# Design review: a nanobody against a Pseudokineococcus Asp23/Gls24 protein

Target, an Asp23/Gls24 family envelope stress response protein from Pseudokineococcus: MTAAPAGEPRPGTAPVREAPVEEPTDADRVRAAVLAAPGVVDLHGGPLGEVGTYLPGRRVAGVRLGDGSRPTEVHVVASTAAPLAQTAAAVHAALAPLAALTGPVHVVVGDVAPPGGSVG

Starting nanobody, numbered sequentially along the chain: QVQLVESGGRLVQTGGSLRLSCAASGDTFRINAMGWFRQAPGKEREFVAAIYWDSGSAYYADSVAGRFTISRDNAKNTVALQMNSLKPEDTAIYYCAANLRGSRSGKLLYWGQGTQVTVSS

Co-folded model of the target and the binder:
Amino acid sequence: MTAAPAGEPRPGTAPVREAPVEEPTDADRVRAAVLAAPGVVDLHGGPLGEVGTYLPGRRVAGVRLGDGSRPTEVHVVASTAAPLAQTAAAVHAALAPLAALTGPVHVVVGDVAPPGGSVG
Amino acid sequence: QVQLVESGGRLVQTGGSLRLSCAASGDTFRINAMGWFRQAPGKEREFVAAIYWDSGSAYYADSVAGRFTISRDNAKNTVALQMNSLKPEDTAIYYCAANLRGSRSGKLLYWGQGTQVTVSS
Repeated sequence: MTAAPAGEPRPGTAPVREAPVEEPTDADRVRAAVLAAPGVVDLHGGPLGEVGTYLPGRRVAGVRLGDGSRPTEVHVVASTAAPLAQTAAAVHAALAPLAALTGPVHVVVGDVAPPGGSVG
Repeated sequence: QVQLVESGGRLVQTGGSLRLSCAASGDTFRINAMGWFRQAPGKEREFVAAIYWDSGSAYYADSVAGRFTISRDNAKNTVALQMNSLKPEDTAIYYCAANLRGSRSGKLLYWGQGTQVTVSS
């Protein structure tokens, strides 16, 4: 019995593949890891808002992936509740599992904010 | 409130050099970063270079990296853009921009009125 009946072009018979299968891009994975690092309040868009990764229809602020000739740049807003060096170390630690993706990483503290009620 | 005034734009030949300057006045103690954008006719304004005010860390668009150098003088509240090895593609109005501390979006940049740079072949 190798012949399947023809005529199964049924709308919606396939599993819901329209739940957009938005696999995280490399930039999304970096963003998520950075936001999880202790001491990080947010990503920072660079000195004039120019640091980011452009994707179809959106932008990941504060992440510029390296390309083998330059390091991956990550700009953050750091909490005032922790020393900046500690926060930078936490970001490096959070990105360590992604080293094959990022290569060397530069962490830049572009601004600071209070931990629970950031202004800005 | 910060006011920005650019200077130094002019006509130069391909391969030439030019130095732009931008002076800030007003609430200059709040400056977090300054830098430059440019806009060629019929094109969108694009980032050129920026410098963090306190650290002096500088960042460049790929199209100008290695040819342009941004610097700042905190005492005079000025930023300069040294442009070397100029190409016709560098022809544009160059705008000074400033970002203030606590302005996370960068959407509230302060802008100068622009200075024209023309690079002839």

All structures and binding outcomes here are computed predictions, not measurements.

## 1. N32S/G35W/Y52A

In the binder's CDR1, Asn32 hydrogen-bonds to the backbone of target Gly110, and Gly35 grazes target Leu48. In CDR2, Tyr52 hydrogen-bonds to target His44 and His75 and rests against both, along with Pro47, Val108 and Gly110.

The N32S/G35W/Y52A substitution sharply reduces predicted affinity, and no reliable complex emerges. Losing the well-connected tyrosine or crowding the interface with tryptophan could each explain this. The starting design remains the baseline.

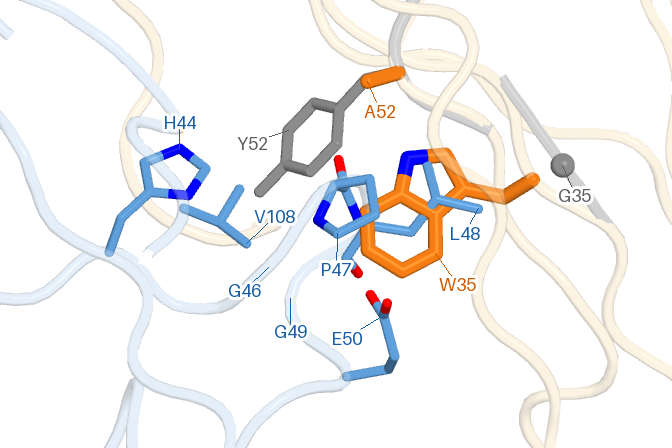
Y52A and G35W laid onto the baseline pose, with old side chains gray, new ones orange, and target residues including His44, Pro47 and Leu48 blue. Only one of the repeated predictions is pictured each time, with dashes for its possible hydrogen bonds; the text follows the consensus of the predictions, so the two can differ.

## 2. G35N/Y52F/L109V

Binder Gly35 and CDR3 residue Leu109 both meet target Leu48, while Tyr52 bonds to the two target histidines. Due to G35N/Y52F/L109V, the modelled interaction is severely undermined.

The binder has no dependable placement. Phenylalanine keeps the ring but lacks the hydrogen-bonding hydroxyl, a plausible cost that cannot be separated from the two swaps near target Leu48.

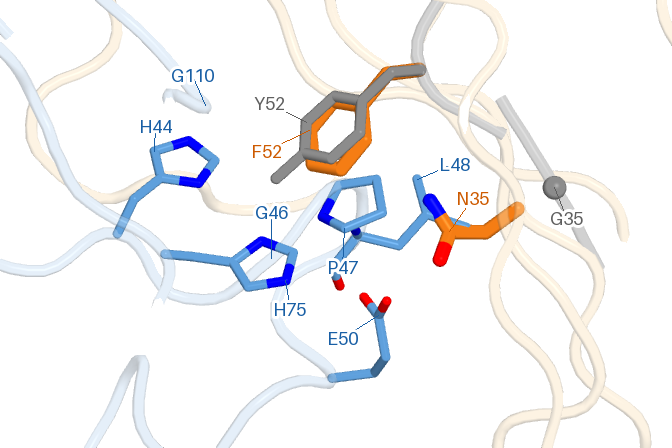
Y52F and G35N on the baseline pose, near target His44, Leu48 and His75.

## 3. Y59D

Binder Tyr59, in CDR2, lies against target Pro47 and His75. Predicted affinity after Y59D stands far below that of the baseline.

No clear binding geometry results. Aspartate probably covers the proline poorly, and it would bring negative charge near target Glu50 and Glu73.

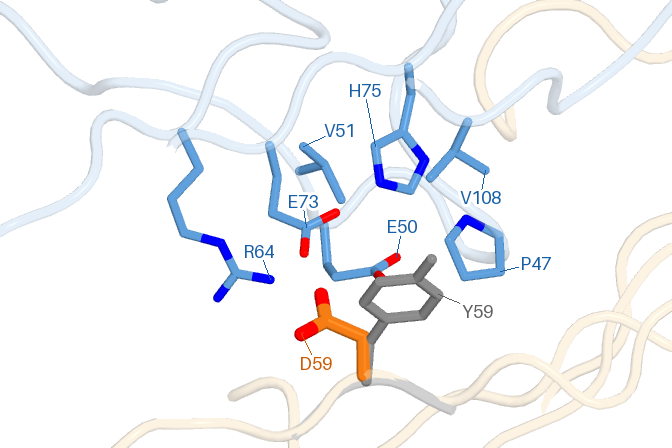
Y59D on the baseline pose, with target Pro47, Glu50, Glu73 and His75.

## 4. G35T/Y59W/G102F

Binder Gly35 and Tyr59 meet target Leu48 and Pro47 respectively, and the backbone of Gly102, in CDR3, hydrogen-bonds to target Asp111. The G35T/Y59W/G102F substitution greatly reduces computed affinity.

The new contacts are uncertain. Every swap adds bulk, so crowding is plausible, though no single position can be blamed.

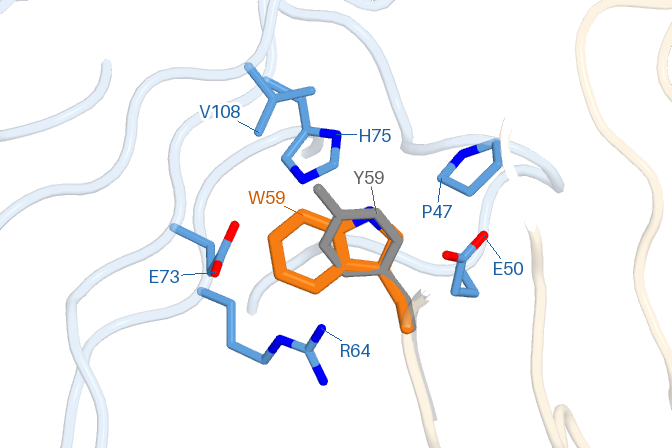
Y59W on the baseline pose, beside target Pro47, His75 and Val108.

## 5. Y59K

This mutant puts a positive charge where binder Tyr59 covers target Pro47 and His75. Due to Y59K, the predicted interaction is badly undermined.

The binder finds no settled position. Since aspartate also fails here, the likelier problem is replacing nonpolar packing with a charge of either sign.

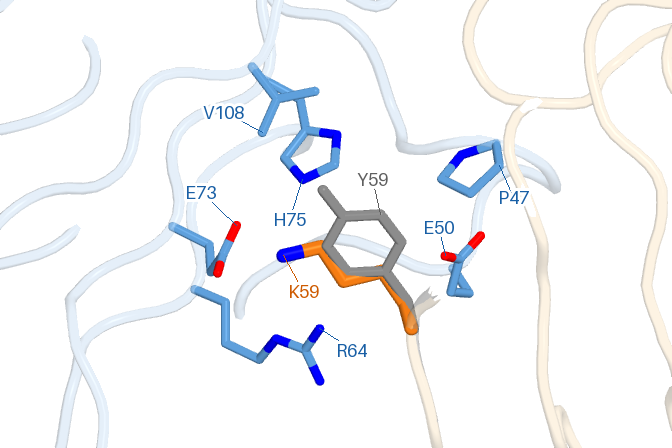
Y59K on the baseline pose, among target Pro47, Arg64, Glu73 and His75.

## 6. Y52F/Y59E/G102F

Binder Tyr52 and Tyr59 share target Pro47 and His75, while Gly102 bonds to target Asp111. Expected affinity after Y52F/Y59E/G102F stands far below the baseline's.

No trustworthy complex is available to inspect. The result fits the trouble with charge at position 59, but the missing hydroxyl or the added CDR3 ring may also contribute.

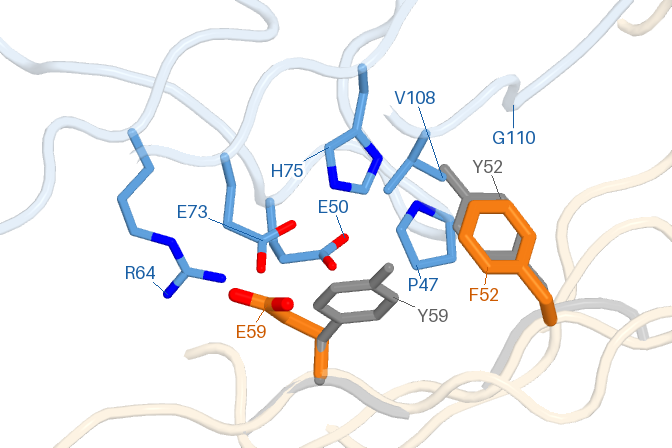
Y52F and Y59E on the baseline pose, facing target Pro47, Glu73 and His75.

## 7. A50D/G102R/R104I

Binder Ala50, in CDR2, sits against target Pro47 and Leu48. In CDR3, Gly102 bonds to target Asp111, and Arg104 makes a salt bridge with target Asp42 and a backbone hydrogen bond with target Gly120.

The A50D/G102R/R104I substitution steeply reduces predicted affinity, leaving the binding mode unresolved. Possible causes include a carboxylate against nonpolar residues, the loss of glycine and the removal of the salt bridge.

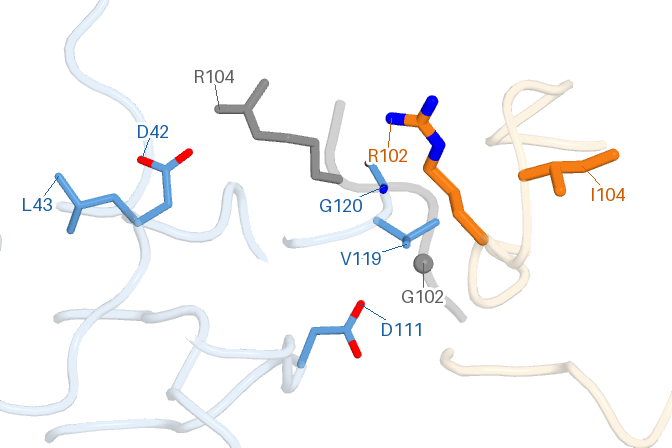
R104I and G102R on the baseline pose, near target Asp42, Asp111 and Gly120.

## 8. Y52R/G102L/R104H

Binder Tyr52, Gly102 and Arg104 engage the target's histidine pair, Asp111 and Asp42 respectively. Due to Y52R/G102L/R104H, the computed interaction is undermined.

The drop is milder than the earlier ones, but without a credible pose the contacts cannot say why. Histidine, shorter and mostly uncharged, is probably a poor stand-in for arginine opposite Asp42.

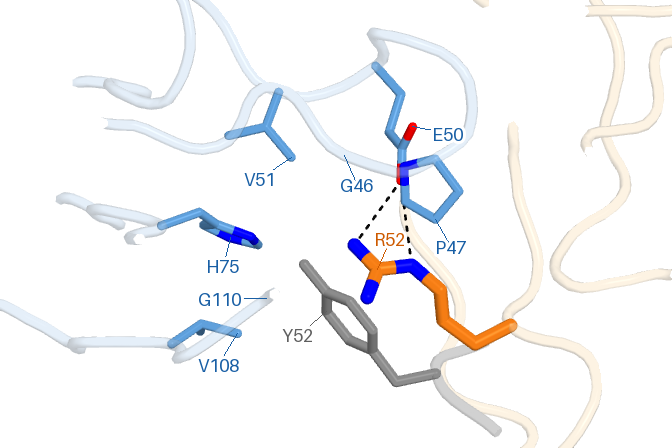
Y52R with target Pro47, Glu50, His75 and Val108.

## 9. N99E

Binder Asn99, in CDR3, hydrogen-bonds to the backbone of target Pro47. Predicted affinity after N99E stands above that of the baseline, and this mutant takes its place.

Glu99 bonds instead to the backbone of target Leu48 and packs against that residue, while binder Tyr52 gains contact with target Gly46. The longer side chain probably reaches a backbone NH, a good partner for a carboxylate, and seats this target loop more snugly.

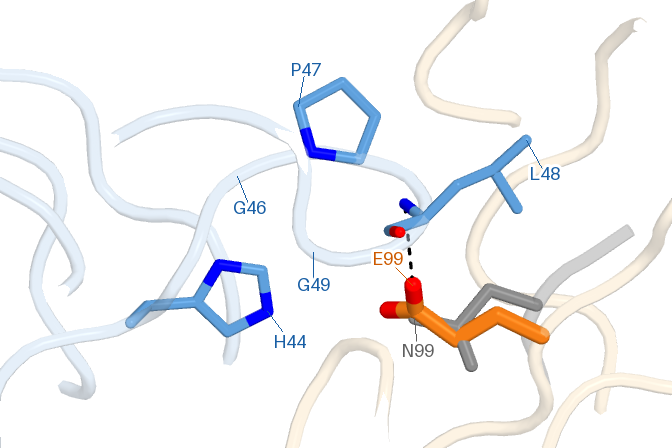
N99E beside target Gly46, Pro47, Leu48 and Gly49.

## 10. S57N/Y59I/S105G

Binder Ser57, in CDR2, has no lasting target contact, and Tyr59 covers target Pro47 and His75. Ser105, in CDR3, touches target His44 and Gly45 and bonds to the backbones of Gly46 and Gly49. The S57N/Y59I/S105G substitution enhances predicted affinity, and all three swaps join N99E in the baseline.

Asn57 hydrogen-bonds to target His106 and touches Val108. Ile59 keeps the tyrosine's partners and adds target Val51 and Glu73. The Gly105 backbone bonds to target His44, and binder Arg104 gains a backbone bond with target Gly45. Broader CDR2 packing and a closer CDR3 approach may both help, though this mutant cannot apportion the credit.

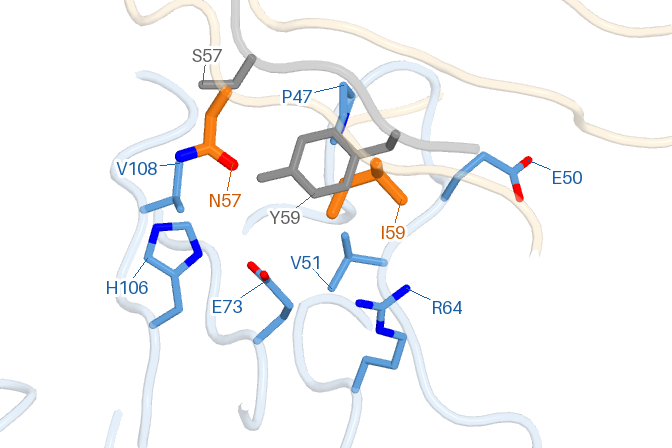
Y59I and S57N with target Pro47, Val51, Glu73, His106 and Val108.

## 11. A50P

Binder Ala50 nestles against target Pro47 and Leu48. Due to A50P, the modelled interaction is heavily undermined.

Pro50 retains both contacts and adds target Glu50. Binder Ala33 also reaches target Leu48, and binder Asp62 forms a salt bridge with target Arg64. These gains do not explain the loss; proline, which lacks a backbone NH, may strain the strand leading into CDR2.

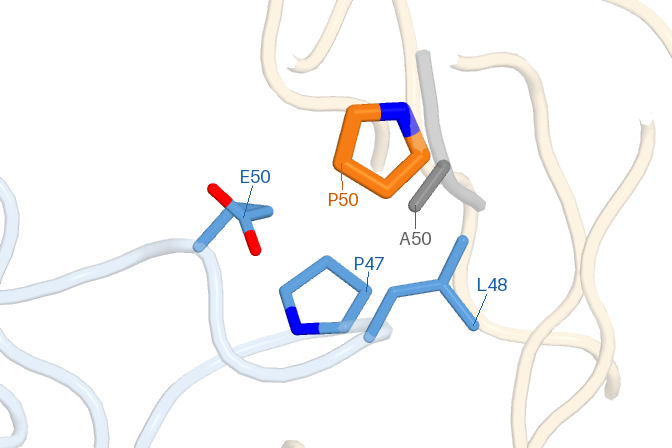
A50P against target Pro47, Leu48 and Glu50.

## 12. A98S

Binder Ala98, in CDR3, only brushes target Leu48. Predicted affinity after A98S stands roughly level with that of the baseline, and the swap is not kept.

Ser98 is just as marginal, and binder framework residue Phe37 loses a contact with target Glu50. The position seems to tolerate either small side chain.

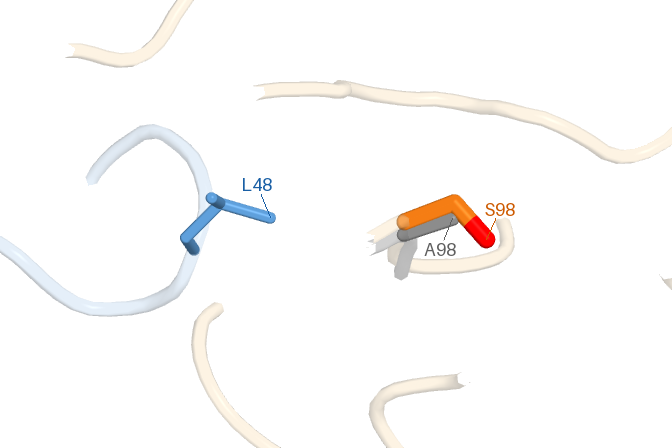
A98S near target Leu48.

## 13. Y52R

Binder Tyr52 hydrogen-bonds to target His44 and His75, with Gly46, Pro47, Val108 and Gly110 around it. The Y52R substitution alone drastically reduces expected affinity.

No convincing complex remains. Arginine can donate hydrogen bonds, but its flexible, charged chain probably cannot fill this partly nonpolar site as the tyrosine ring does.

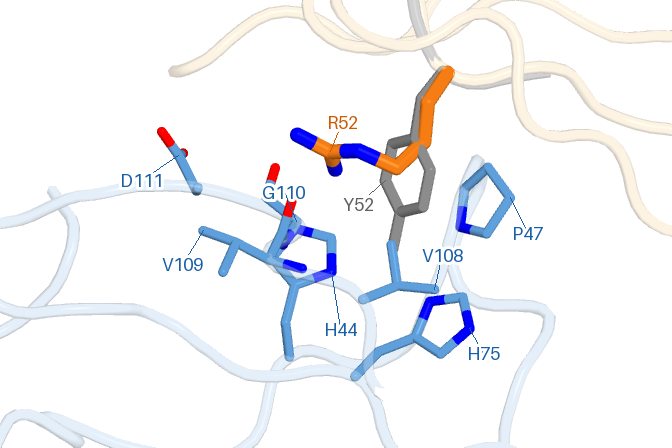
Y52R on the baseline pose, among target His44, Pro47, His75 and Val108.

## 14. G105S

The backbone of binder Gly105 hydrogen-bonds to target His44, and this swap restores the original serine. Due to G105S, the predicted interaction is strongly undermined.

The binder's placement becomes uncertain. Serine is accommodated in the starting design, so its cost appears to depend on context: with Asn57 and Ile59 present, CDR3 may sit too close to the target for a side chain here.

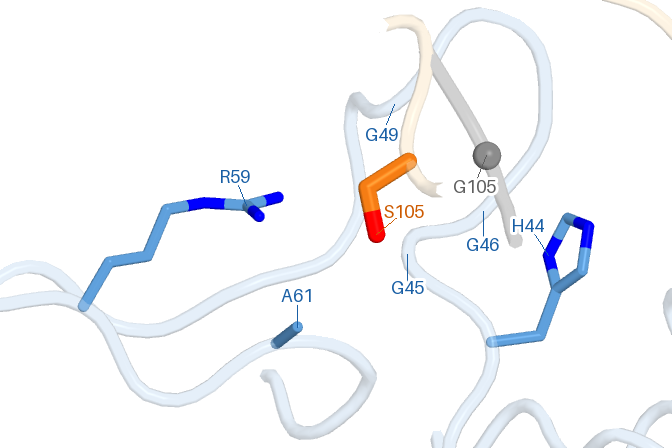
G105S on the baseline pose, beside target His44, Gly45, Gly46 and Gly49.

## 15. W53L

Binder Trp53 follows Tyr52 in CDR2 and makes no persistent target contact. Computed affinity after W53L stands above that of the baseline, so the swap is carried forward.

Leu53 has no steady partner either, and binder Phe37 loses its contact with target Glu50. The contacts leave the gain unexplained, although a smaller residue might let CDR2 settle more easily.

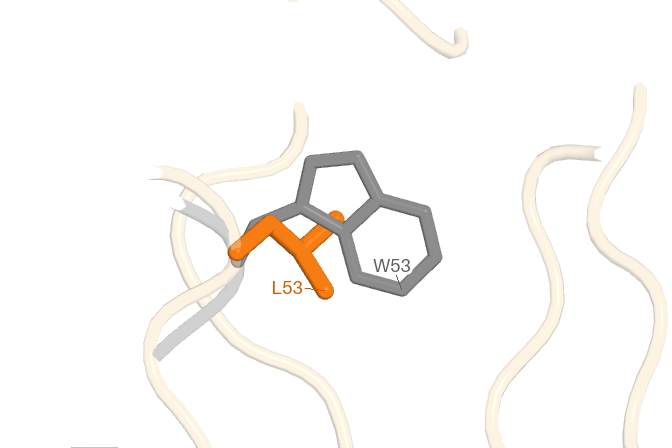
W53L, with no target residue close enough to be drawn.

## 16. N32I/R104Y/L109I

Binder Asn32 bonds to the backbone of target Gly110, Arg104 pairs with target Asp42 and the Gly45 backbone, and Leu109 leans on target Leu48. The N32I/R104Y/L109I substitution greatly reduces predicted affinity.

Ile32 touches target Asp111, Tyr104 lies against target Asp42 and Val77 while keeping the backbone bond, and Ile109 still meets Leu48. Elsewhere in the binder, Ala97 reaches target Leu48, Arg101 forms a salt bridge with target Asp111, and Ile59 leaves target Glu73. The new contacts apparently fail to replace the lost hydrogen bond and Asp42 salt bridge, though no swap is isolated.

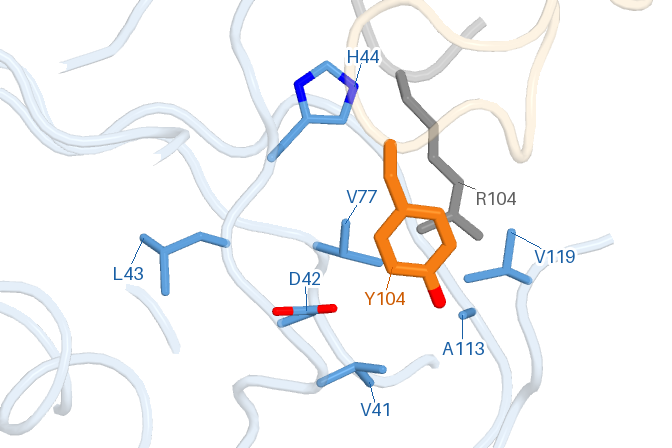
R104Y with target Asp42, His44 and Val77.

## 17. G35A/Y52S/G105I

Binder Gly35 skims target Leu48, while Tyr52 and Gly105 both hydrogen-bond to target His44. Due to G35A/Y52S/G105I, the modelled interaction is severely undermined.

No well-defined pose results. Removing the ring at 52 and adding bulk at 105 are both likely costs, since single swaps at each position also do badly.

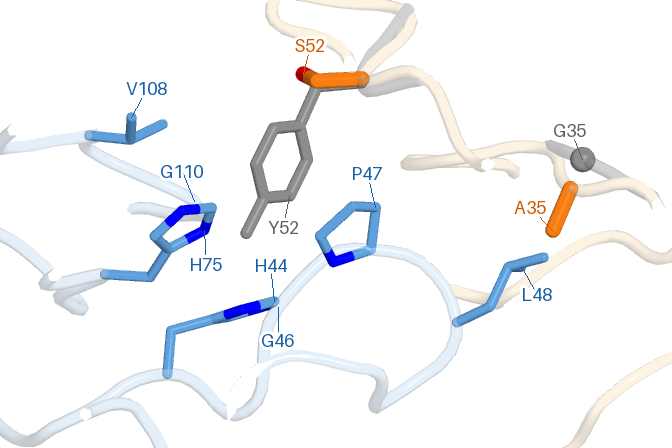
Y52S and G35A on the baseline pose, near target His44, Pro47, Leu48 and His75.

## 18. G102D

Binder Gly102 offers a backbone hydrogen bond to target Asp111. Predicted affinity after G102D stands far below that of the baseline.

The complex cannot be modelled with confidence. Repulsion from Asp111 is plausible, but mutants carrying phenylalanine, leucine or arginine here also lose, albeit alongside other swaps. A need for glycine's size or flexibility would fit them all.

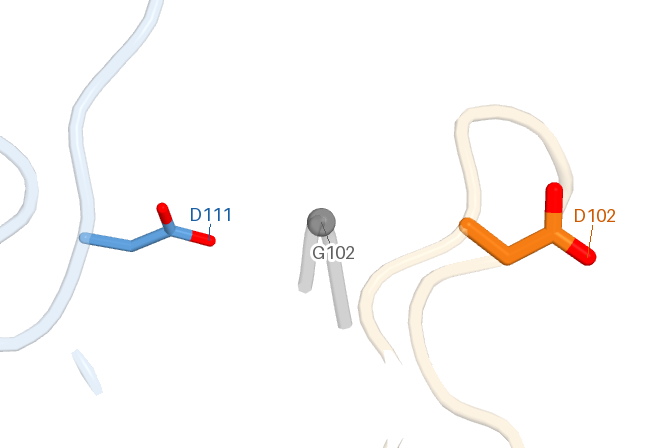
G102D on the baseline pose, next to target Asp111.

## What this target wants from a binder

The best design carries W53L/S57N/Y59I/N99E/S105G. It is predicted to bind far better than the starting nanobody, through a confidently modelled interface.

Final sequence: QVQLVESGGRLVQTGGSLRLSCAASGDTFRINAMGWFRQAPGKEREFVAAIYLDSGNAIYADSVAGRFTISRDNAKNTVALQMNSLKPEDTAIYYCAAELRGSRGGKLLYWGQGTQVTVSS

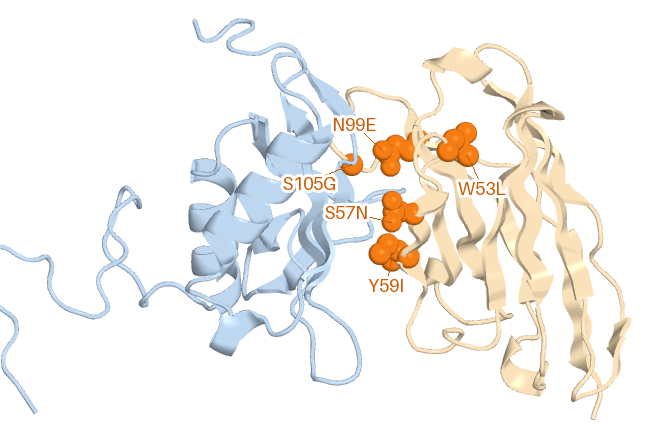
The final complex, with the target pale blue, the binder pale orange and side chains that differ from the start as orange spheres.

The predictions favor a close, largely nonpolar fit around target Pro47 and Leu48, supplied by binder Ala33, Phe37, Ala50 and Leu109, with Glu99 bonding to that loop's backbone. In CDR2, they favor tyrosine at 52, bridging target His44 and His75, and leucine over tryptophan at 53, for reasons unknown. Nonpolar Ile59 and hydrogen-bonding Asn57 extend the interface across the target's strands, though their benefit is seen only together with Gly105.

In CDR3, the predictions favor glycines at 102 and 105, whose backbones bond to target Asp111 and His44. Binder Arg104 opposite target Asp42, and Asn32 opposite target Gly110, look worth keeping, as does binder Gly35, although the evidence for these three comes only from combined swaps.

The changes to avoid are charge at binder position 59, proline at 50, loss of the tyrosine at 52, and side chains on those two CDR3 glycines. Extra contacts alone are a poor guide, since a mutant can gain them and still lose much of its predicted affinity.